Designing a minibinder against a plant dynein light chain

An isoleucine stands out on the alanine-rich helix at the centre of this site, with a proline-rich loop before the helix and a short strand after it. The target is a dynein light chain from flowering plants (Mesangiospermae), and the binder is a 78-residue minibinder. All structures and outcomes here come from computation, not from experiment.

Target sequence: MERQRSDNGRRNRQPKAKDSSQCRLQRASSLPPIARAPPPPPNELKLAAIAISLNVRLRSADMPLTMQERAIRRARALVDANQDKNKRPNPTQLAMCLKKEFDALYGPAWHCIVGKSFGSFVTHASGGFLYFSVDKLCFLLFKTEVQPVVKPPTSLRLKINNA

Starting binder: QKRLGKTLDDPENLAYYERRMIDLVEEVGKDLKIKKVTAKAYVNSNGQLVVTVTVETEDGDVFIQQVIFNYNPEEDDQ

Modelled complex:
């Protein structure tokens, strides 16, 4: 019965799948049979759907799902706010805003790098790492256990070599 | 034992995840002015569920994303 599969969405290229044969959608719901691998948890499916709806790709994470959701929603909003003002996104500004919000919500010390392309390798606190992209802009967000410097680092305020 | 032993790639399971992802994306993406969402699921060579989702907006933008599920670092963590 290979042919009647057209009834169920026609995994072929035609997404308007037999609208004339709108079979009773059996949203019913007996869940499908269990696959060899365990099914993804429902909250992971929802996070994936949120990421997709935001044009976000979650590339690598060691972070609670609710924190991941906050990060990607905030990053999306920051990117969109700059586009609404006819501005190009400023990667340093985006990174600063996201880092400051995470410091405020979850405690220091968060770090954020934003750019179209970069190499990176970092050591991070457990539960404090997220690598994702918004459109084509990559975000690396991670936490370390860092204490504030008690002596002012005046040499760090000298002009930075842009090489 | 699992019901059929190798059923993650069973067409009924794949269709379930395709429908579920479409429904979730439509639900969470209401502000996106979505014209159409499609999804295609398969199982890759590592045995993981992969879902490719395509979103077309009313403005003509098209987003395509591939999401991999069931990645379990604990199995790699032996």
């Amino acid at each position: 019965m290979e042919r009647q599969r057209s009834d169920n969405g026609r995994r072929n290229r035609q997404p308007k799948a037999k609208d004339s044969s709108q079979c009773r959608l059996q949203r019913a719901s007996s869940l499908p049979p269990i696959a060899r691998a365990p099914p993804p948890p429902p909250n992971e499916l929802k996070l994936a759907a949120i990421a997709i709806s935001l044009n976000v790709r979650l590339r690598s994470a060691d972070m609670p799902l609710t924190m991941q959701e906050r990060a990607i929603r905030r990053a999306r909003a920051l990117v969109d706010a700059n586009q609404d003002k006819n501005k190009r996104p400023n990667p340093t500004q985006l990174a600063m805003c996201l880092k400051k919000e995470f410091d405020a919500l979850y405690g220091p010390a968060w770090h954020c790098i934003v750019g179209k392309s970069f190499g990176s390798f970092v050591t991070h606190a457990s539960g404090g790492f997220l690598y994702f992209s918004v459109d084509k802009l990559c975000f690396l967000l991670f936490k370390t256990e860092v204490q504030p410097v008690v002596k002012p680092p005046t040499s760090l305020r000298l002009k930075i070599n842009n090489a | 034992q699992k019901r059929l032993g190798k059923t993650l790639d069973d067409p009924e399971n794949l269709a379930y995840y395709e429908r579920r992802m479409i429904d979730l994306v439509e639900e969470v993406g209401k502000d996106l002015k979505i014209k159409k969402v499609t999804a295609k699921a398969y199982v890759n060579s590592n045995g993981q569920l992969v879902v490719t989702v395509t979103v077309e907006t009313e403005d003509g933008d098209v987003f395509i994303q591939q999401v991999i599920f069931n990645y379990n670092p604990e199995e790699d963590d032996q």

That isoleucine is the target's I52, and the starting binder surrounds it with V25 from helix 1, V53 from strand 2, and Q65 and V67 from strand 3. Binder F69 lies against target E44, L45 and A48, while binder Y17 rests on target P39 and P40. Each variant is made from, and compared with, the best design so far, which I call the reference. All edits are to the binder.

1. F69->R is predicted to be very harmful. The phenylalanine on strand 3 covers target E44, L45 and A48. The arginine forms a salt bridge with E44 and touches target P42, but leaves L45 and A48, and the binder sits differently. The charge pair probably cannot make up for the lost nonpolar packing.

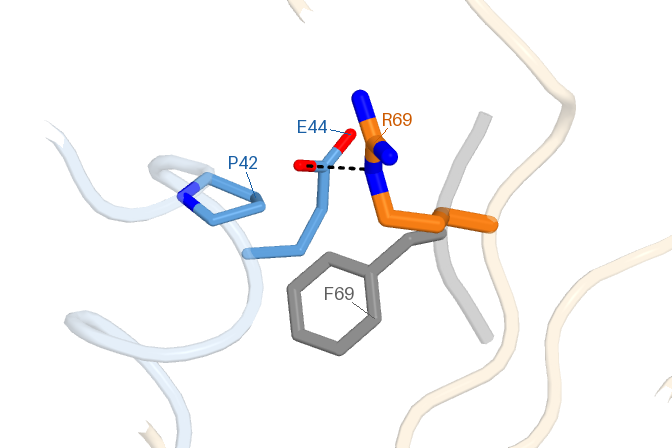
F69->R beside target P42 and E44, with the old binder overlaid on the new pose, the old side chain gray, the new one orange and target residues blue. The close-ups each come from a single predicted structure, whose polar contacts are dashed; some don't hold up in repeat predictions, and the text doesn't count them.

2. V28->K with Q65->V is also predicted to be very harmful. In the reference, V28 lies against target A49 and I50, while Q65 contacts target I52 and R57 and hydrogen-bonds to the V56 backbone. The variant cannot be placed reliably, so there are no new contacts to read, and either edit could be responsible.

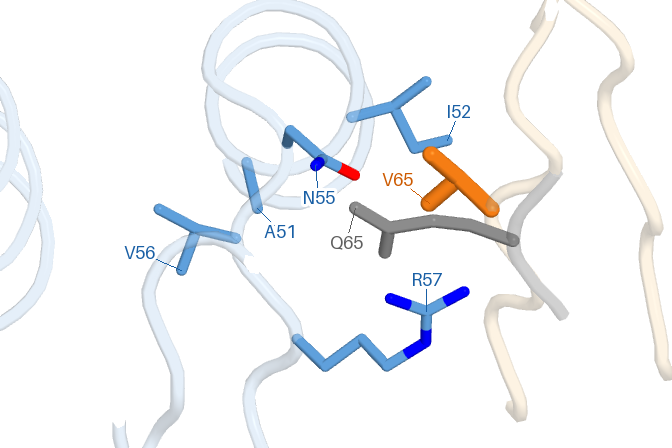
Q65->V with target A51, I52, N55, V56 and R57, the variant overlaid on the earlier pose.

3. Y17->W, in helix 1, is predicted to be harmful. Tryptophan rests on target P39 and P40 just as tyrosine does, and a shift of the binder brings its Y71 against target P38. These contacts do not explain the setback.

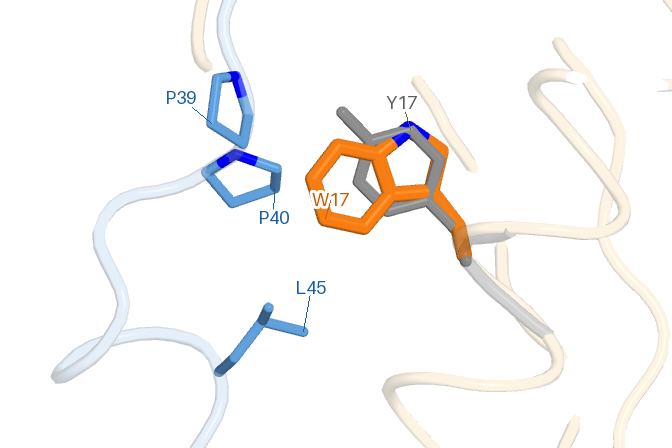
Y17->W near target P39, P40 and L45, the old binder overlaid on the new pose.

4. Together, Q48->N and I64->D are predicted to be helpful. Position 48, on strand 2, has no consistent target contact before or after. Position 64, on strand 3, keeps its backbone hydrogen bond to target R57, and the binder shifts so that its Y71 meets target P38. That contact also appears in variant 3, so the cause of the gain is unclear. Both edits enter the reference.

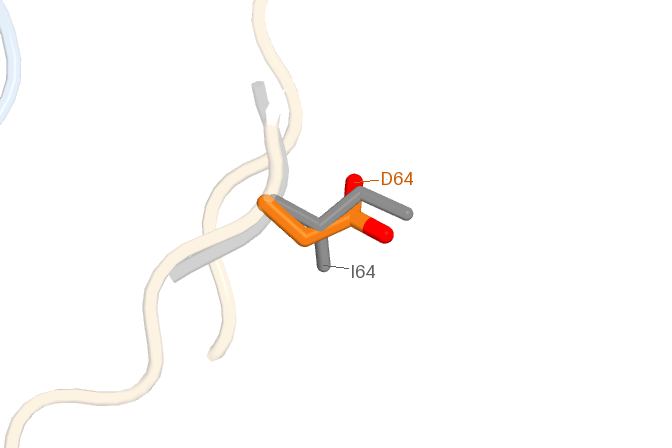
I64->D, the old binder overlaid on the new pose, with no target residue near enough to draw.

5. The loop edit L32->R is predicted to be helpful. Leucine contacts only target S53. Arginine hydrogen-bonds to the S53 backbone, lies along target L54 and forms a salt bridge with target D80, although it also approaches the target's positive R76. As the binder shifts, its F63 gains target N55 and its M21 loses target A48. A long side chain with a polar tip seems to suit this edge of the site, and R32 is carried forward.

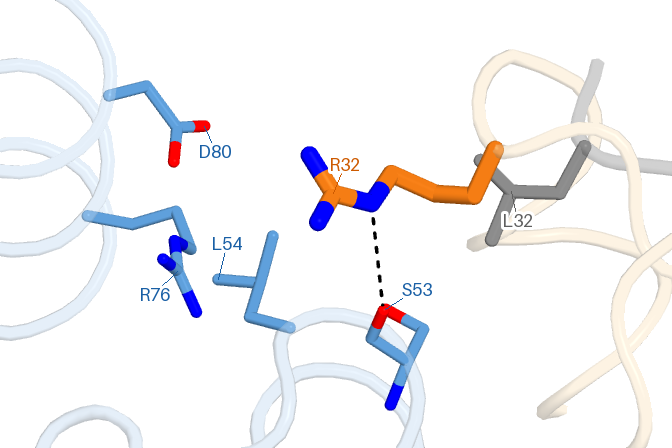
L32->R among target S53, L54, R76 and D80.

6. F69->Y is predicted to be very harmful. Phenylalanine now contacts target P40, E44, L45 and A48, whereas tyrosine reaches only P42 and E44 in a different binding arrangement. As with arginine, L45 and A48 are lost, which suggests that this patch accommodates even an added hydroxyl poorly.

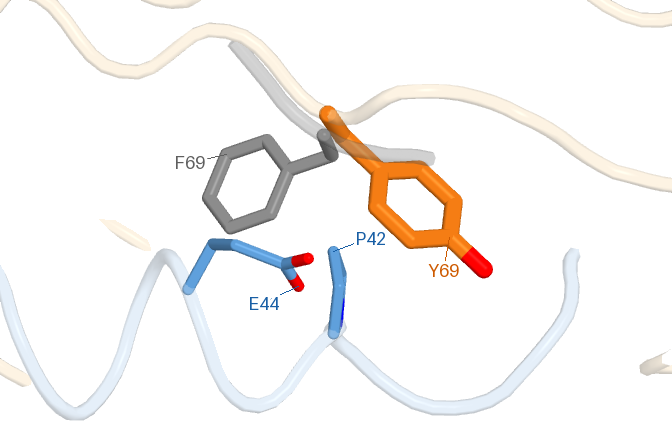
F69->Y beside target P42 and E44, the old binder overlaid on the new pose.

7. Combining L49->R with Q65->F is predicted to be strongly harmful. L49, on strand 2, touches target P40, but arginine finds no lasting partner. F65 keeps target I52 and adds N55, while giving up R57 and the hydrogen bond to V56. The binder docks differently, and the two edits' effects cannot be separated.

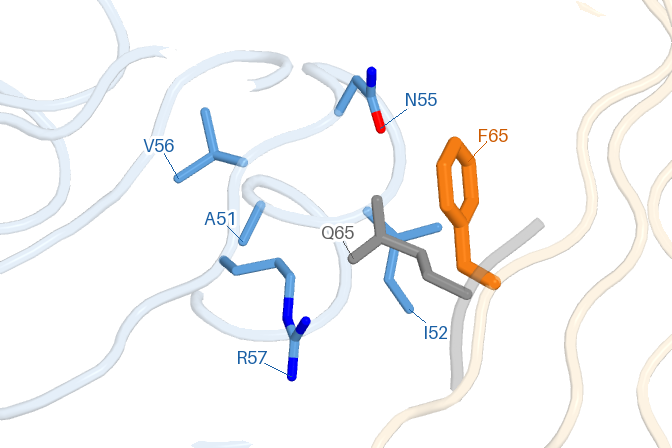
Q65->F with target A51, I52, N55, V56 and R57.

8. L49->V and V53->P, both on strand 2, are predicted to be harmful as a pair. The shorter V49 no longer holds target P40, while P53 still touches target I52 in a changed binding arrangement. Proline lacks a backbone NH and may disturb the sheet, though the lost P40 contact could also matter.

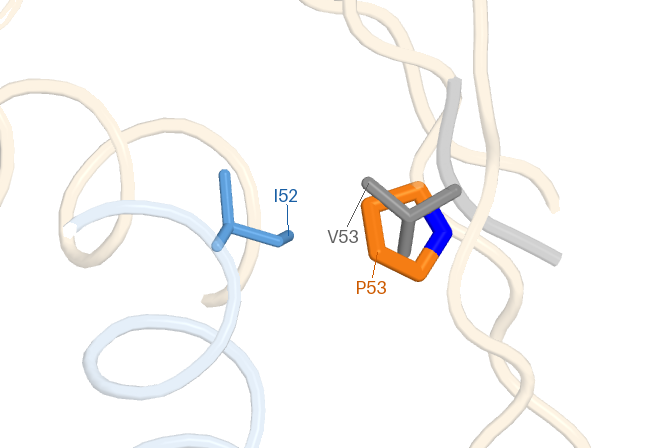
V53->P beside target I52, the old binder overlaid on the new pose.

9. Q65->Y is predicted to be harmless, with no clear gain. Tyrosine keeps target I52 and R57 and trades the hydrogen bond to the V56 backbone for packing and a hydrogen bond with target N55. Meanwhile the binder shifts, and its R32 leaves target L54, R76 and D80. Gains and losses may cancel, and the reference keeps Q65.

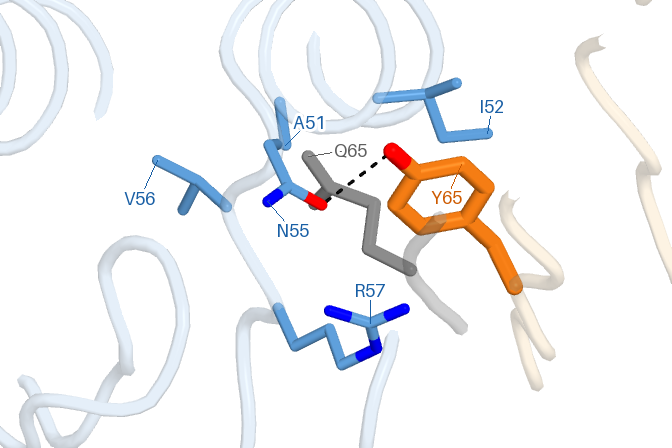
Q65->Y with target A51, I52, N55, V56 and R57.

10. T7->R with F63->R is predicted to be helpful. Loop position 7 only grazes target A35 with either residue. On strand 3, R63 keeps phenylalanine's contact with target N55 and adds hydrogen bonds to N55 and the backbone of target I52 and S53, while binder R32 loses its own bond to S53. Arginine suits the exposed carbonyls at the end of a helix, making R63 a plausible contributor, but it is not tested alone. Both edits join the reference.

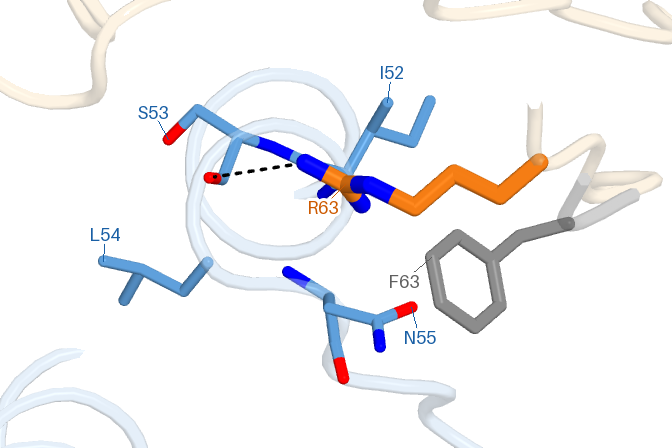
F63->R beside target I52, S53, L54 and N55.

11. In helix 1, V25->Y is predicted to be very harmful. Valine fits against target A49 and I52, whereas tyrosine lies on I52 and S53. The binder shifts, bringing its M21 to target A48 and its L24 to target K46. Binder R32 regains the S53 backbone but loses target L54 and R76. The ring is probably too bulky for the space between the helices.

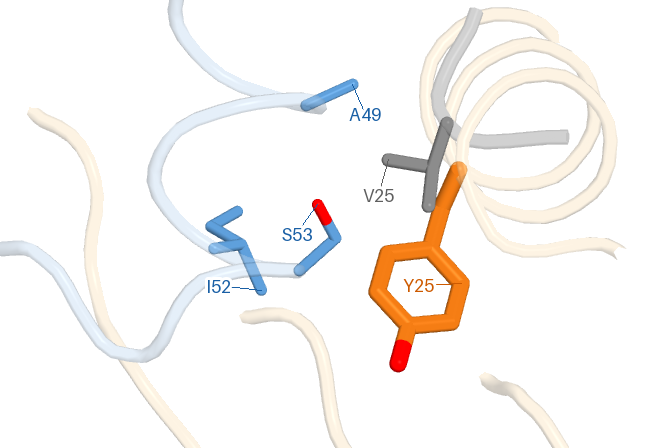
V25->Y against target A49, I52 and S53.

12. The pair M21->K and R63->W is predicted to be severely harmful. It puts a charge where methionine meets target A49, and removes the arginine that bonds to target I52, S53 and N55. Either change could be costly, but no dependable binding arrangement emerges to help tell them apart.

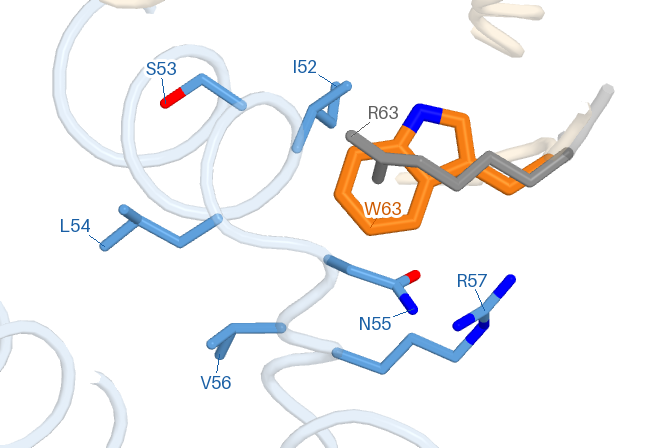
R63->W with target I52 through R57, the variant overlaid on the earlier pose.

13. K6->Y is predicted to be harmless, performing about like the reference. The loop lysine has no regular partner, while tyrosine reaches target P39 as the binder shifts. The added contact brings no evident benefit, and the edit is not kept.

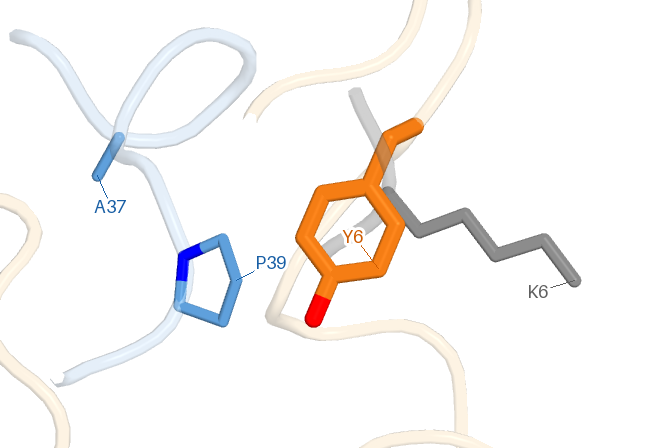
K6->Y near target A37 and P39.

14. Q65->V plus F69->Y is predicted to be very harmful. V65 retains target I52 but loses R57 and the bond to V56, and Y69 retains target P40 and L45 but loses E44 and A48. Binder V67 also leaves target I52, and binder R63 loses its bond to target S53. Tyrosine alone does great damage in variant 6, so valine's share is uncertain.

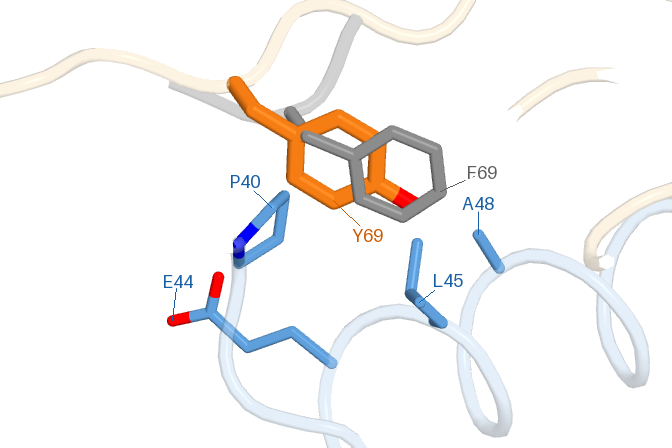
F69->Y with target P40, E44, L45 and A48.

15. R32->Q and D64->T together are predicted to be harmless, with little net change. Glutamine touches target S53 in place of L54, R76 and the D80 salt bridge. T64 keeps the backbone bond to target R57, while binder R63 loses its hydrogen bond to target N55. The salt bridge looks dispensable here, unless threonine compensates. Neither edit is kept.

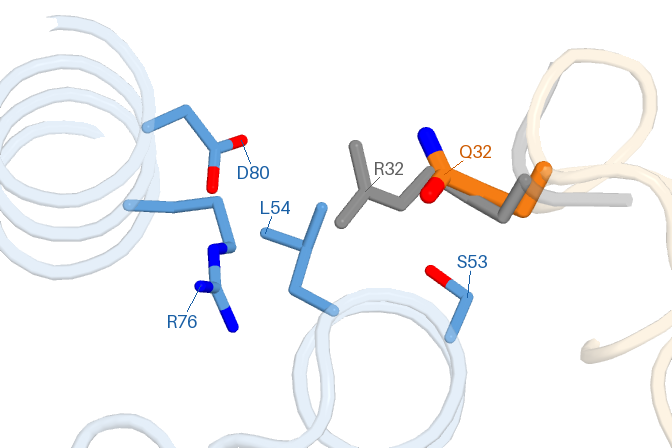
R32->Q among target S53, L54, R76 and D80.

The best design overall is variant 10, which carries T7->R, L32->R, Q48->N, F63->R and I64->D. It is predicted to be far better than the start, and its interface is modelled with confidence.

Final binder: QKRLGKRLDDPENLAYYERRMIDLVEEVGKDRKIKKVTAKAYVNSNGNLVVTVTVETEDGDVRDQQVIFNYNPEEDDQ

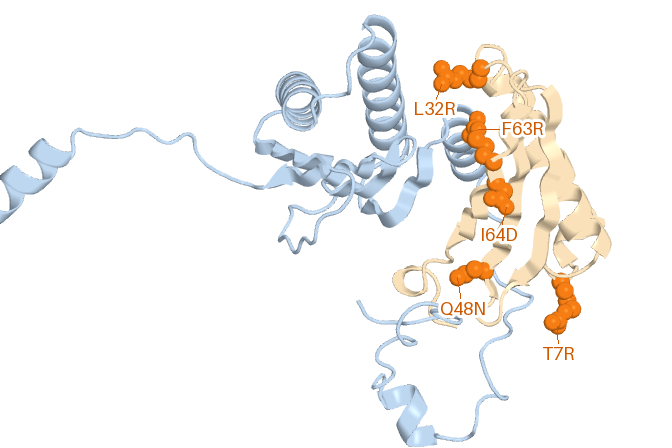
The final complex, with the target pale blue, the binder pale orange and side chains that differ from the start as orange spheres.

So what does this target want? The predictions favor a close-fitting nonpolar face against its helix, built from binder M21, L24, V25, V28, V53, V67 and F69. The clearest preferences are phenylalanine at 69, over target L45 and A48, and a compact side chain such as valine at 25, against target A49 and I52. On the target's prolines, binder Y17 is preferred to tryptophan, and L49 seems worth keeping, though it changes only in paired edits.

Around the end of the target helix, the predictions favor long hydrogen-bond donors, with arginine at binder 32 and probably at 63, although the D80 salt bridge appears optional. Binder 64 holds target R57 through a backbone bond that survives several side chains. Binder 65 accepts glutamine or tyrosine, both of which cover target I52 and make a hydrogen bond. The changes to avoid are a polar tip at 69 and a bulky ring at 25, and, less certainly, positive charges at 21, 28 or 49 and proline in strand 2.